Our target was a bacterial ribosomal subunit interface protein.

Target sequence: MKTNVTFRHFNSQHPNLQEAAKETASHFTKFFENISSADIEFINDEQKIVECKVIINKNVLKATGKSDDFHKSLHQVSDKIIRQLDKWKTKHYEKK

Starting minibinder: SPSDEEILRFLFLQIYEIFFDFFYLYFGYGPELSEEDQERLKEYKRKMNELIKDGEIKDIEKAKEILKLFRRYLAEVEKIVQ

Here is the predicted structure of the unmutated complex.
């Protein structure tokens, strides 16, 4: 799985956020097969925004988290992505 | 009564929730802790990752065991970060 982490409107490097995003993406693959990529973007605006895109078997899942704290926003988006992955798995894997 | 697949999915969702709760504590509050407490959190991260290293869990009893351990580890981490 390829993981991309990007930062928009930041003035400096943010290794703690980058590590958190990489660990989050790693967890998607621990629980779900066939994920080809995960893209996580941190956007430093009035709200602290996290956007995530996951590609699973050519399907695109997207979510956004917004709050006053990037770690809270990452938690929000991760929960949304997991729920979509779970729905995708039910639709495509557990038909038997 | 729920099928084995339904039971596994319920257990997976609870395991996912604990991981994300742990990551919120680890990355959000962890850097503010003493060096000793940061090392304790790193050890819990290692333990959790080791339990799931083989990927998708397809055995209900193994998933129950992992969930039990994750709940214990999260409770200990919550005590550390207060």

Every structure and binding outcome here was computed, and none was measured.

## Round 1: R9H+F19Q

We begin on the binder's first helix, where R9 formed salt bridges with target D86 and E94, and F19 lay against target H27 and F31. With R9H+F19Q, predicted affinity rose, giving us a new working design. H9 hydrogen-bonded to D86 and touched target K89, while Q19 kept only H27. Either change could have been responsible.

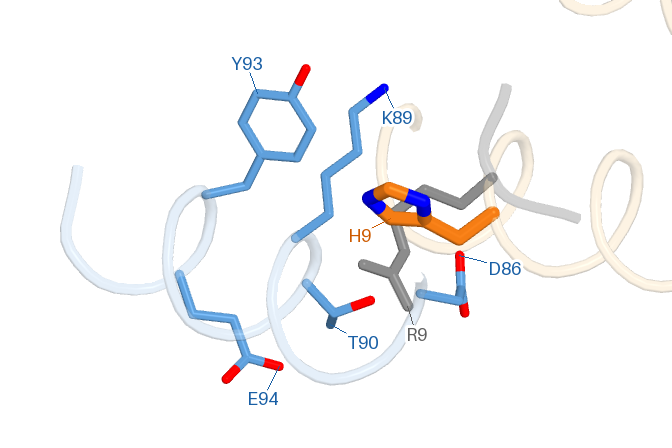
R9H beside target D86, K89 and E94, with the old side chain gray, the new one orange and target residues blue. Each close-up shows one of several predicted models, with close polar atoms joined by dashes; a bond that most other predictions lack is treated as absent in the text.

## Round 2: H9R+F27H

Next, arginine replaced H9 beside target D86, and histidine replaced F27, which rested on target E19, A20 and E23. The predicted effect was negative, and neither was kept. R9 regained its D86 salt bridge and H27 of the binder hydrogen-bonded to E23, so attractive polar contacts apparently weren't enough.

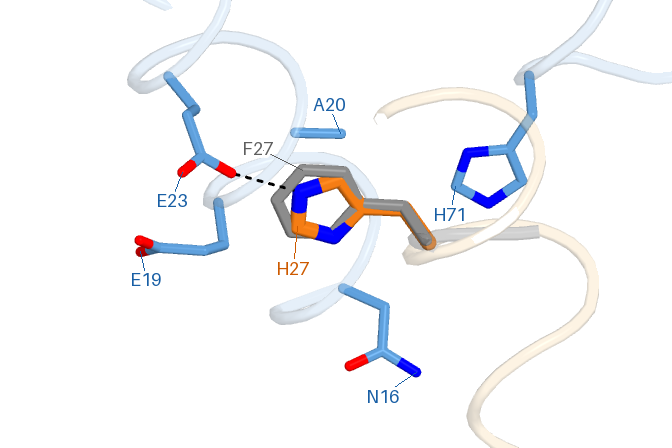
F27H near target E19, A20, E23 and H71.

## Round 3: E6L+H9Q

Binder E6 sat near the like charge of target E94, and H9 touched target D86 and K89. E6L+H9Q was computed to be strongly unfavorable and was dropped. No reliable binding arrangement emerged, leaving us no contacts to explain why.

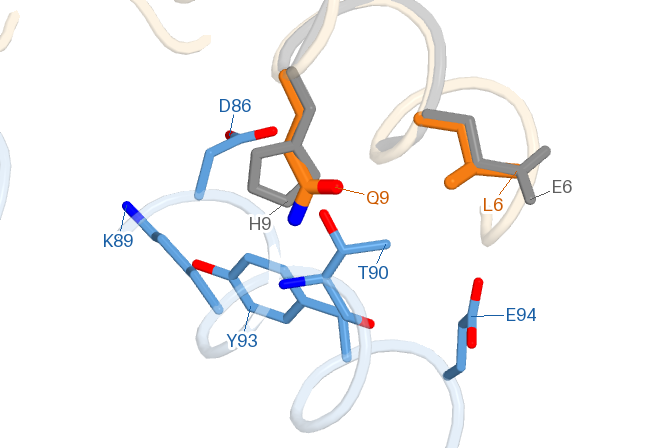
E6L+H9Q overlaid on the earlier pose, near target D86, K89 and E94.

## Round 4: Y24K

Y24K put lysine where a tyrosine had leaned on target H71 and K72. Predicted affinity fell sharply, so Y24 stayed. The variant couldn't be placed with confidence, perhaps because it lost a broad ring and brought positive charge beside K72.

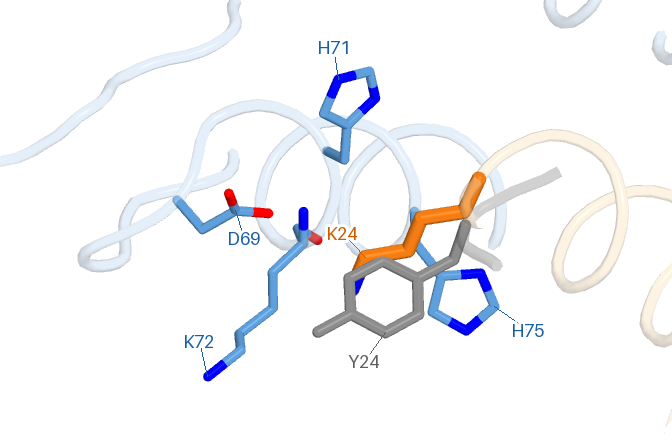
Y24K beside target H71, K72 and H75.

## Round 5: Q19D

What about aspartate in place of Q19, which touched target H27? The predicted effect was strongly negative, and the change was discarded. The pose became uncertain; a short, charged side chain may be a poor cover for that histidine ring.

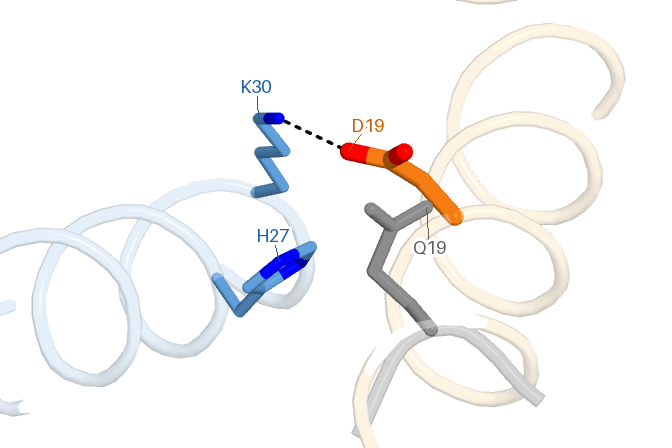
Q19D near target H27 and K30.

## Round 6: H9S+F23S+F27T

Here three side chains shrank: H9 by target D86, F23 on target E23 and H27, and F27 over target A20. Predicted affinity plunged, and the working design stood. No convincing complex remained. Lost packing is plausible, though we can't single out one position.

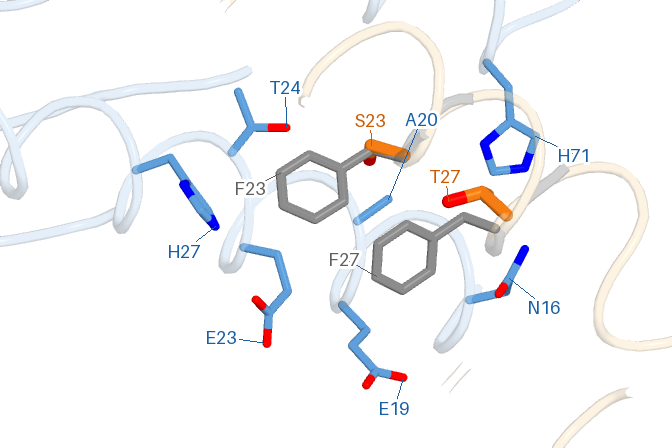
F23S+F27T overlaid on the earlier pose, near target A20, E23 and H27.

## Round 7: F27K

Now lysine alone replaced the ring lying across target E19, A20 and E23. F27K was computed to be highly unfavorable and was set aside. Despite two nearby glutamates, it had no dependable pose, suggesting that this patch needed a ring more than an opposite charge.

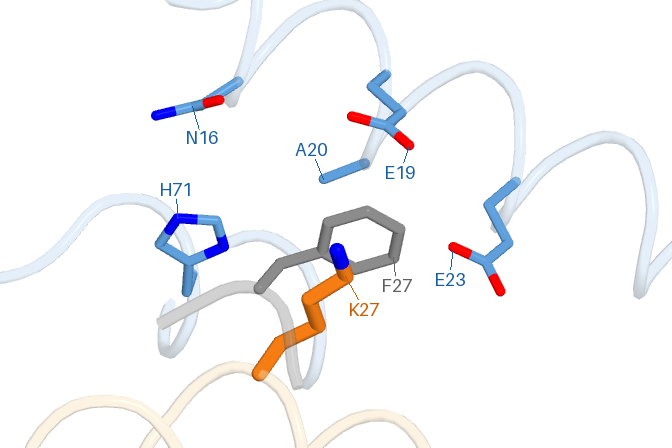
F27K beside target E19, A20 and E23.

## Round 8: E17K

Binder E17 formed a salt bridge with target R83 but also sat near target D79. E17K reversed its charge, and predicted affinity rose, so it joined the working design. K17 made no lasting contact, although binder E5 gained a hydrogen bond to target Y93. Relieving repulsion from D79 may have outweighed the lost bridge.

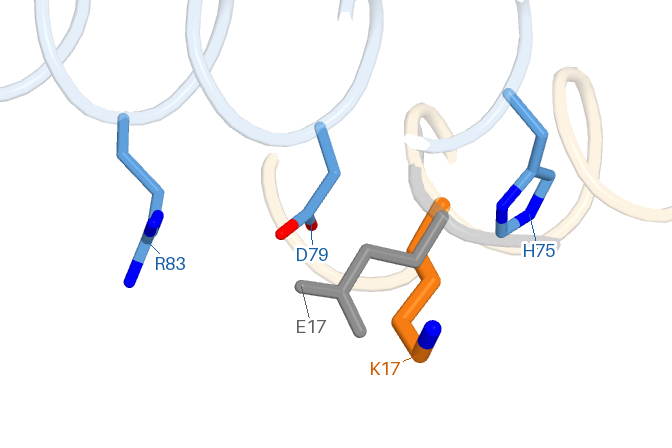
E17K near target D79 and R83.

## Round 9: H9N+Y24D+F27K

These changes replaced the rings touching target D86 and K89, H71 and K72, and E19, A20 and E23, respectively. Their predicted effect was severely negative, and none was retained. The binder's placement was unresolved. F27K had done that alone, so we learn little about the other two.

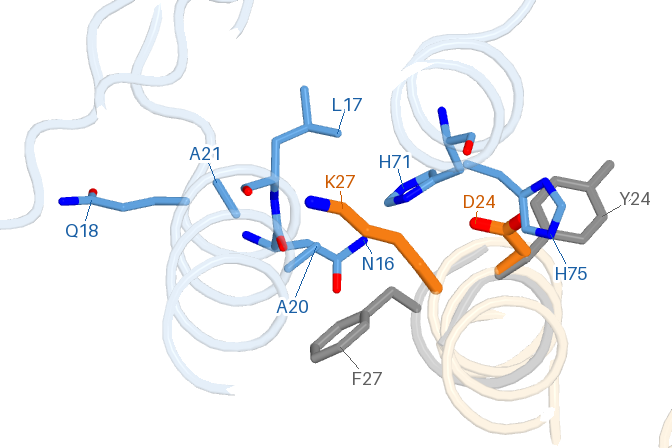
Y24D+F27K overlaid on the earlier pose, near target A20, H71 and H75.

## Round 10: Q19L+F27Y

Leucine replaced Q19 against target H27, while F27, over target E19, A20 and E23, became tyrosine. The pair was computed to be favorable and was carried forward. L19 still touched the histidine, and Y27 kept the ring's packing while hydrogen-bonding to E23. Elsewhere, binder I52 lost target K30 and F31. Leucine's nonpolar surface or the new hydroxyl could have helped.

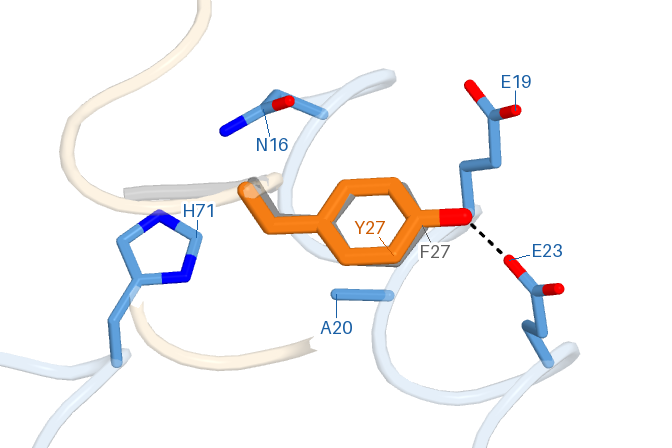
F27Y beside target E19, A20 and E23.

## Round 11: Y27R

Y27R exchanged that tyrosine, with its packing and its bond to target E23, for arginine. Predicted affinity fell steeply, and Y27 remained. As with lysine, no trustworthy pose emerged; a flexible cation seemed a poor substitute for an aromatic ring.

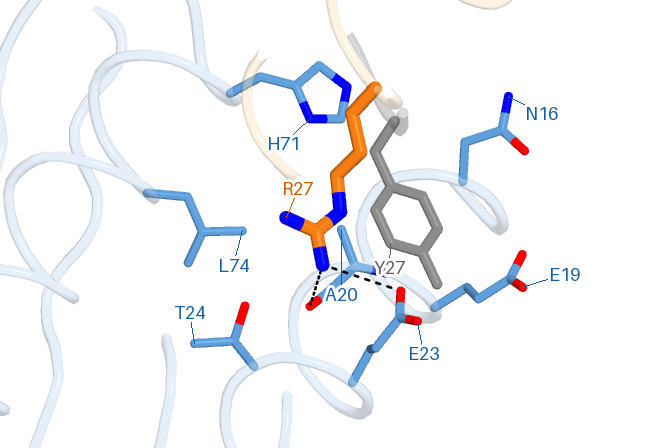
Y27R near target E19, A20, E23 and H71.

## Round 12: Y27H

The same tyrosine, on target E19, A20 and E23, next became histidine. The predicted effect was negative, leaving the working design unchanged. Histidine still touched E19 and A20 and hydrogen-bonded to E23, so its smaller, more polar ring may simply have packed less well.

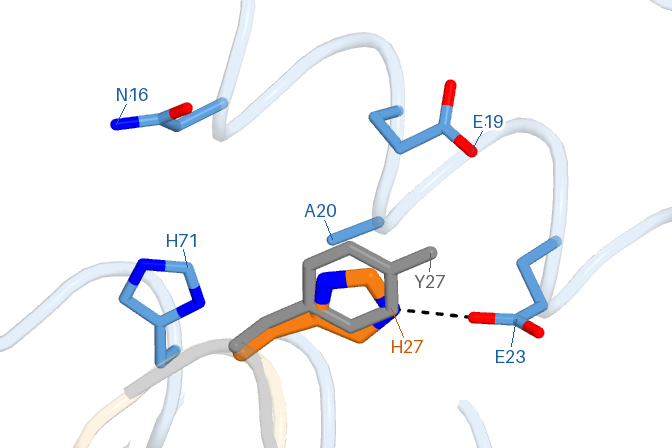
Y27H beside target E19, A20 and E23.

## Round 13: F23L

Binder F23 lay against target E23 and H27. With F23L, predicted affinity rose, and leucine was adopted. L23 touched only E23, and binder N49 lost a hydrogen bond to that residue. The contacts don't explain this gain.

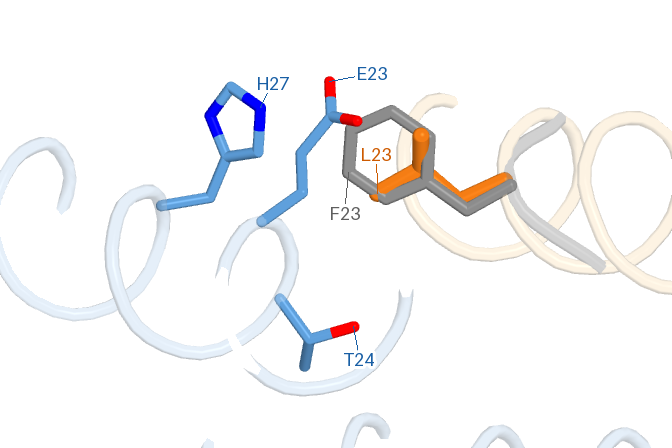
F23L near target E23, T24 and H27.

## Round 14: D21A

D21A removed a carboxylate that hydrogen-bonded to target H75. Predicted affinity was essentially unchanged, and D21 stayed. Alanine only grazed H75, suggesting that the bond contributed little overall.

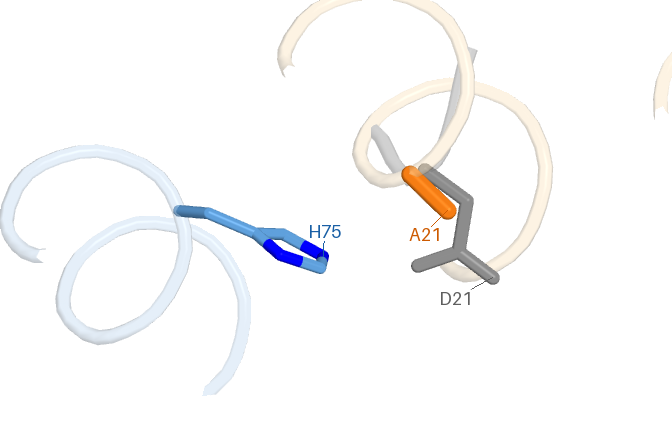
D21A beside target H75.

## Round 15: F12S+K17R+G28K

Before these changes, binder F12 rested on target F31, while K17 and G28 scarcely reached target D79 and H71, respectively. The predicted effect was positive, and all three entered the working design. S12 still touched F31, R17 formed a salt bridge with D79, and K28 formed another with target D69. Those charge pairs are a plausible explanation, but no change was tested alone.

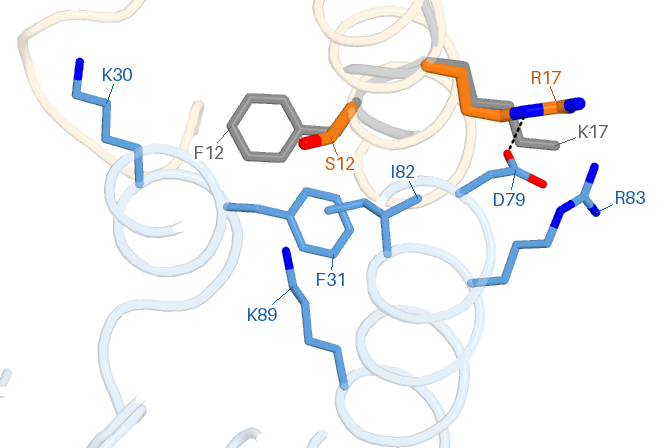
F12S+K17R near target F31, D79 and R83.

## Round 16: I52F

On the binder's second helix, I52 was again touching target K30. I52F was computed to be unfavorable and wasn't kept. The ring also reached target H27, but binder S12 lost target F31 and binder L13 lost target D86. Extra bulk may have disturbed how the first helix sat.

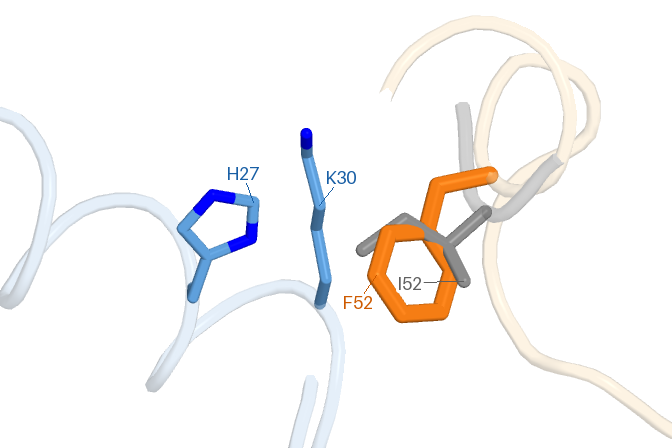
I52F beside target H27 and K30.

## Round 17: R17W

Tryptophan replaced R17, which paired with target D79 while sitting near the positive target R83. Predicted affinity fell, so arginine stayed. W17 lay against R83, which probably didn't make up for the lost attraction to D79.

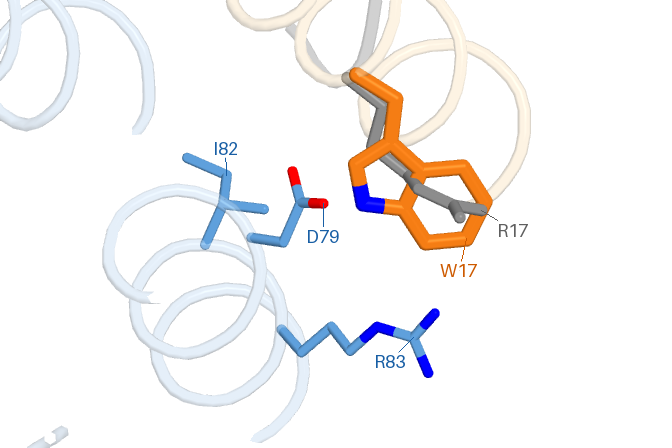
R17W near target D79, I82 and R83.

## Round 18: Y27F

Y27F removed the hydroxyl from the tyrosine bonded to target E23. The predicted effect was about neutral, and Y27 was retained. Phenylalanine still covered target E19 and A20, and binder N49 picked up a bond to E23. The hydroxyl looked dispensable, hinting that Q19L mattered more in round 10.

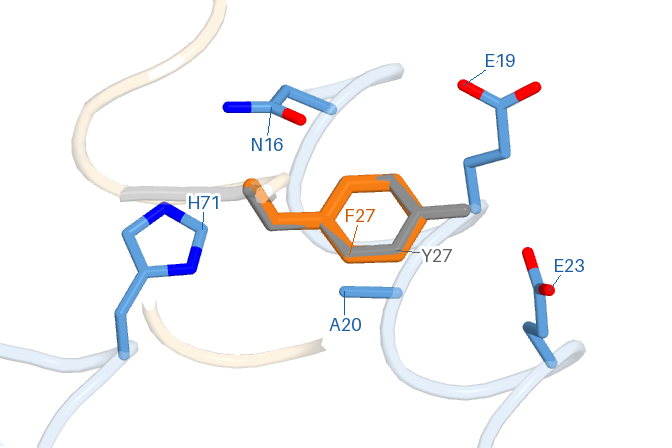
Y27F beside target E19, A20 and E23.

## What the predictions favored

The best design came from round 15. It carried R9H+F12S+E17R+F19L+F23L+F27Y+G28K, and its predicted binding was far better than that of the start.

Final sequence: SPSDEEILHFLSLQIYRILFDFLYLYYKYGPELSEEDQERLKEYKRKMNELIKDGEIKDIEKAKEILKLFRRYLAEVEKIVQ

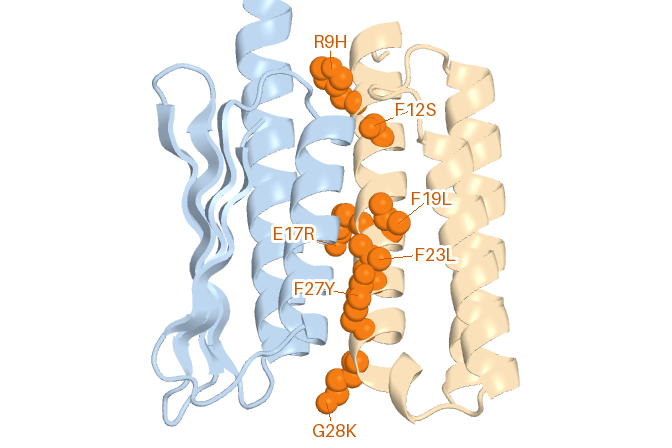
The final complex, with the target pale blue, the binder pale orange and side chains that differ from the start as orange spheres.

So what did this target want? The binder's first helix carried most of the modelled interface. L13, Y16 and F20, never varied, gathered around target I82, with the two rings also reaching target H27. Further along, the predictions favored tyrosine over lysine at binder position 24, against target H71 and K72, and tyrosine or phenylalanine at 27, over target E19 and A20.

They also favored leucine at 23 and a positive side chain at 17, near target D79. Binder H9, S12, L19 and K28 belonged to favorable combinations, though their individual contributions remained uncertain, and position 21 tolerated alanine.

The changes to avoid, by these predictions, were aspartate at 19, tryptophan at 17, phenylalanine at 52, and lysine, arginine or, less severely, histidine at 27. Positive charge seemed useful facing target D79 and perhaps D69, but never where it displaced the binder's rings at 24 and 27.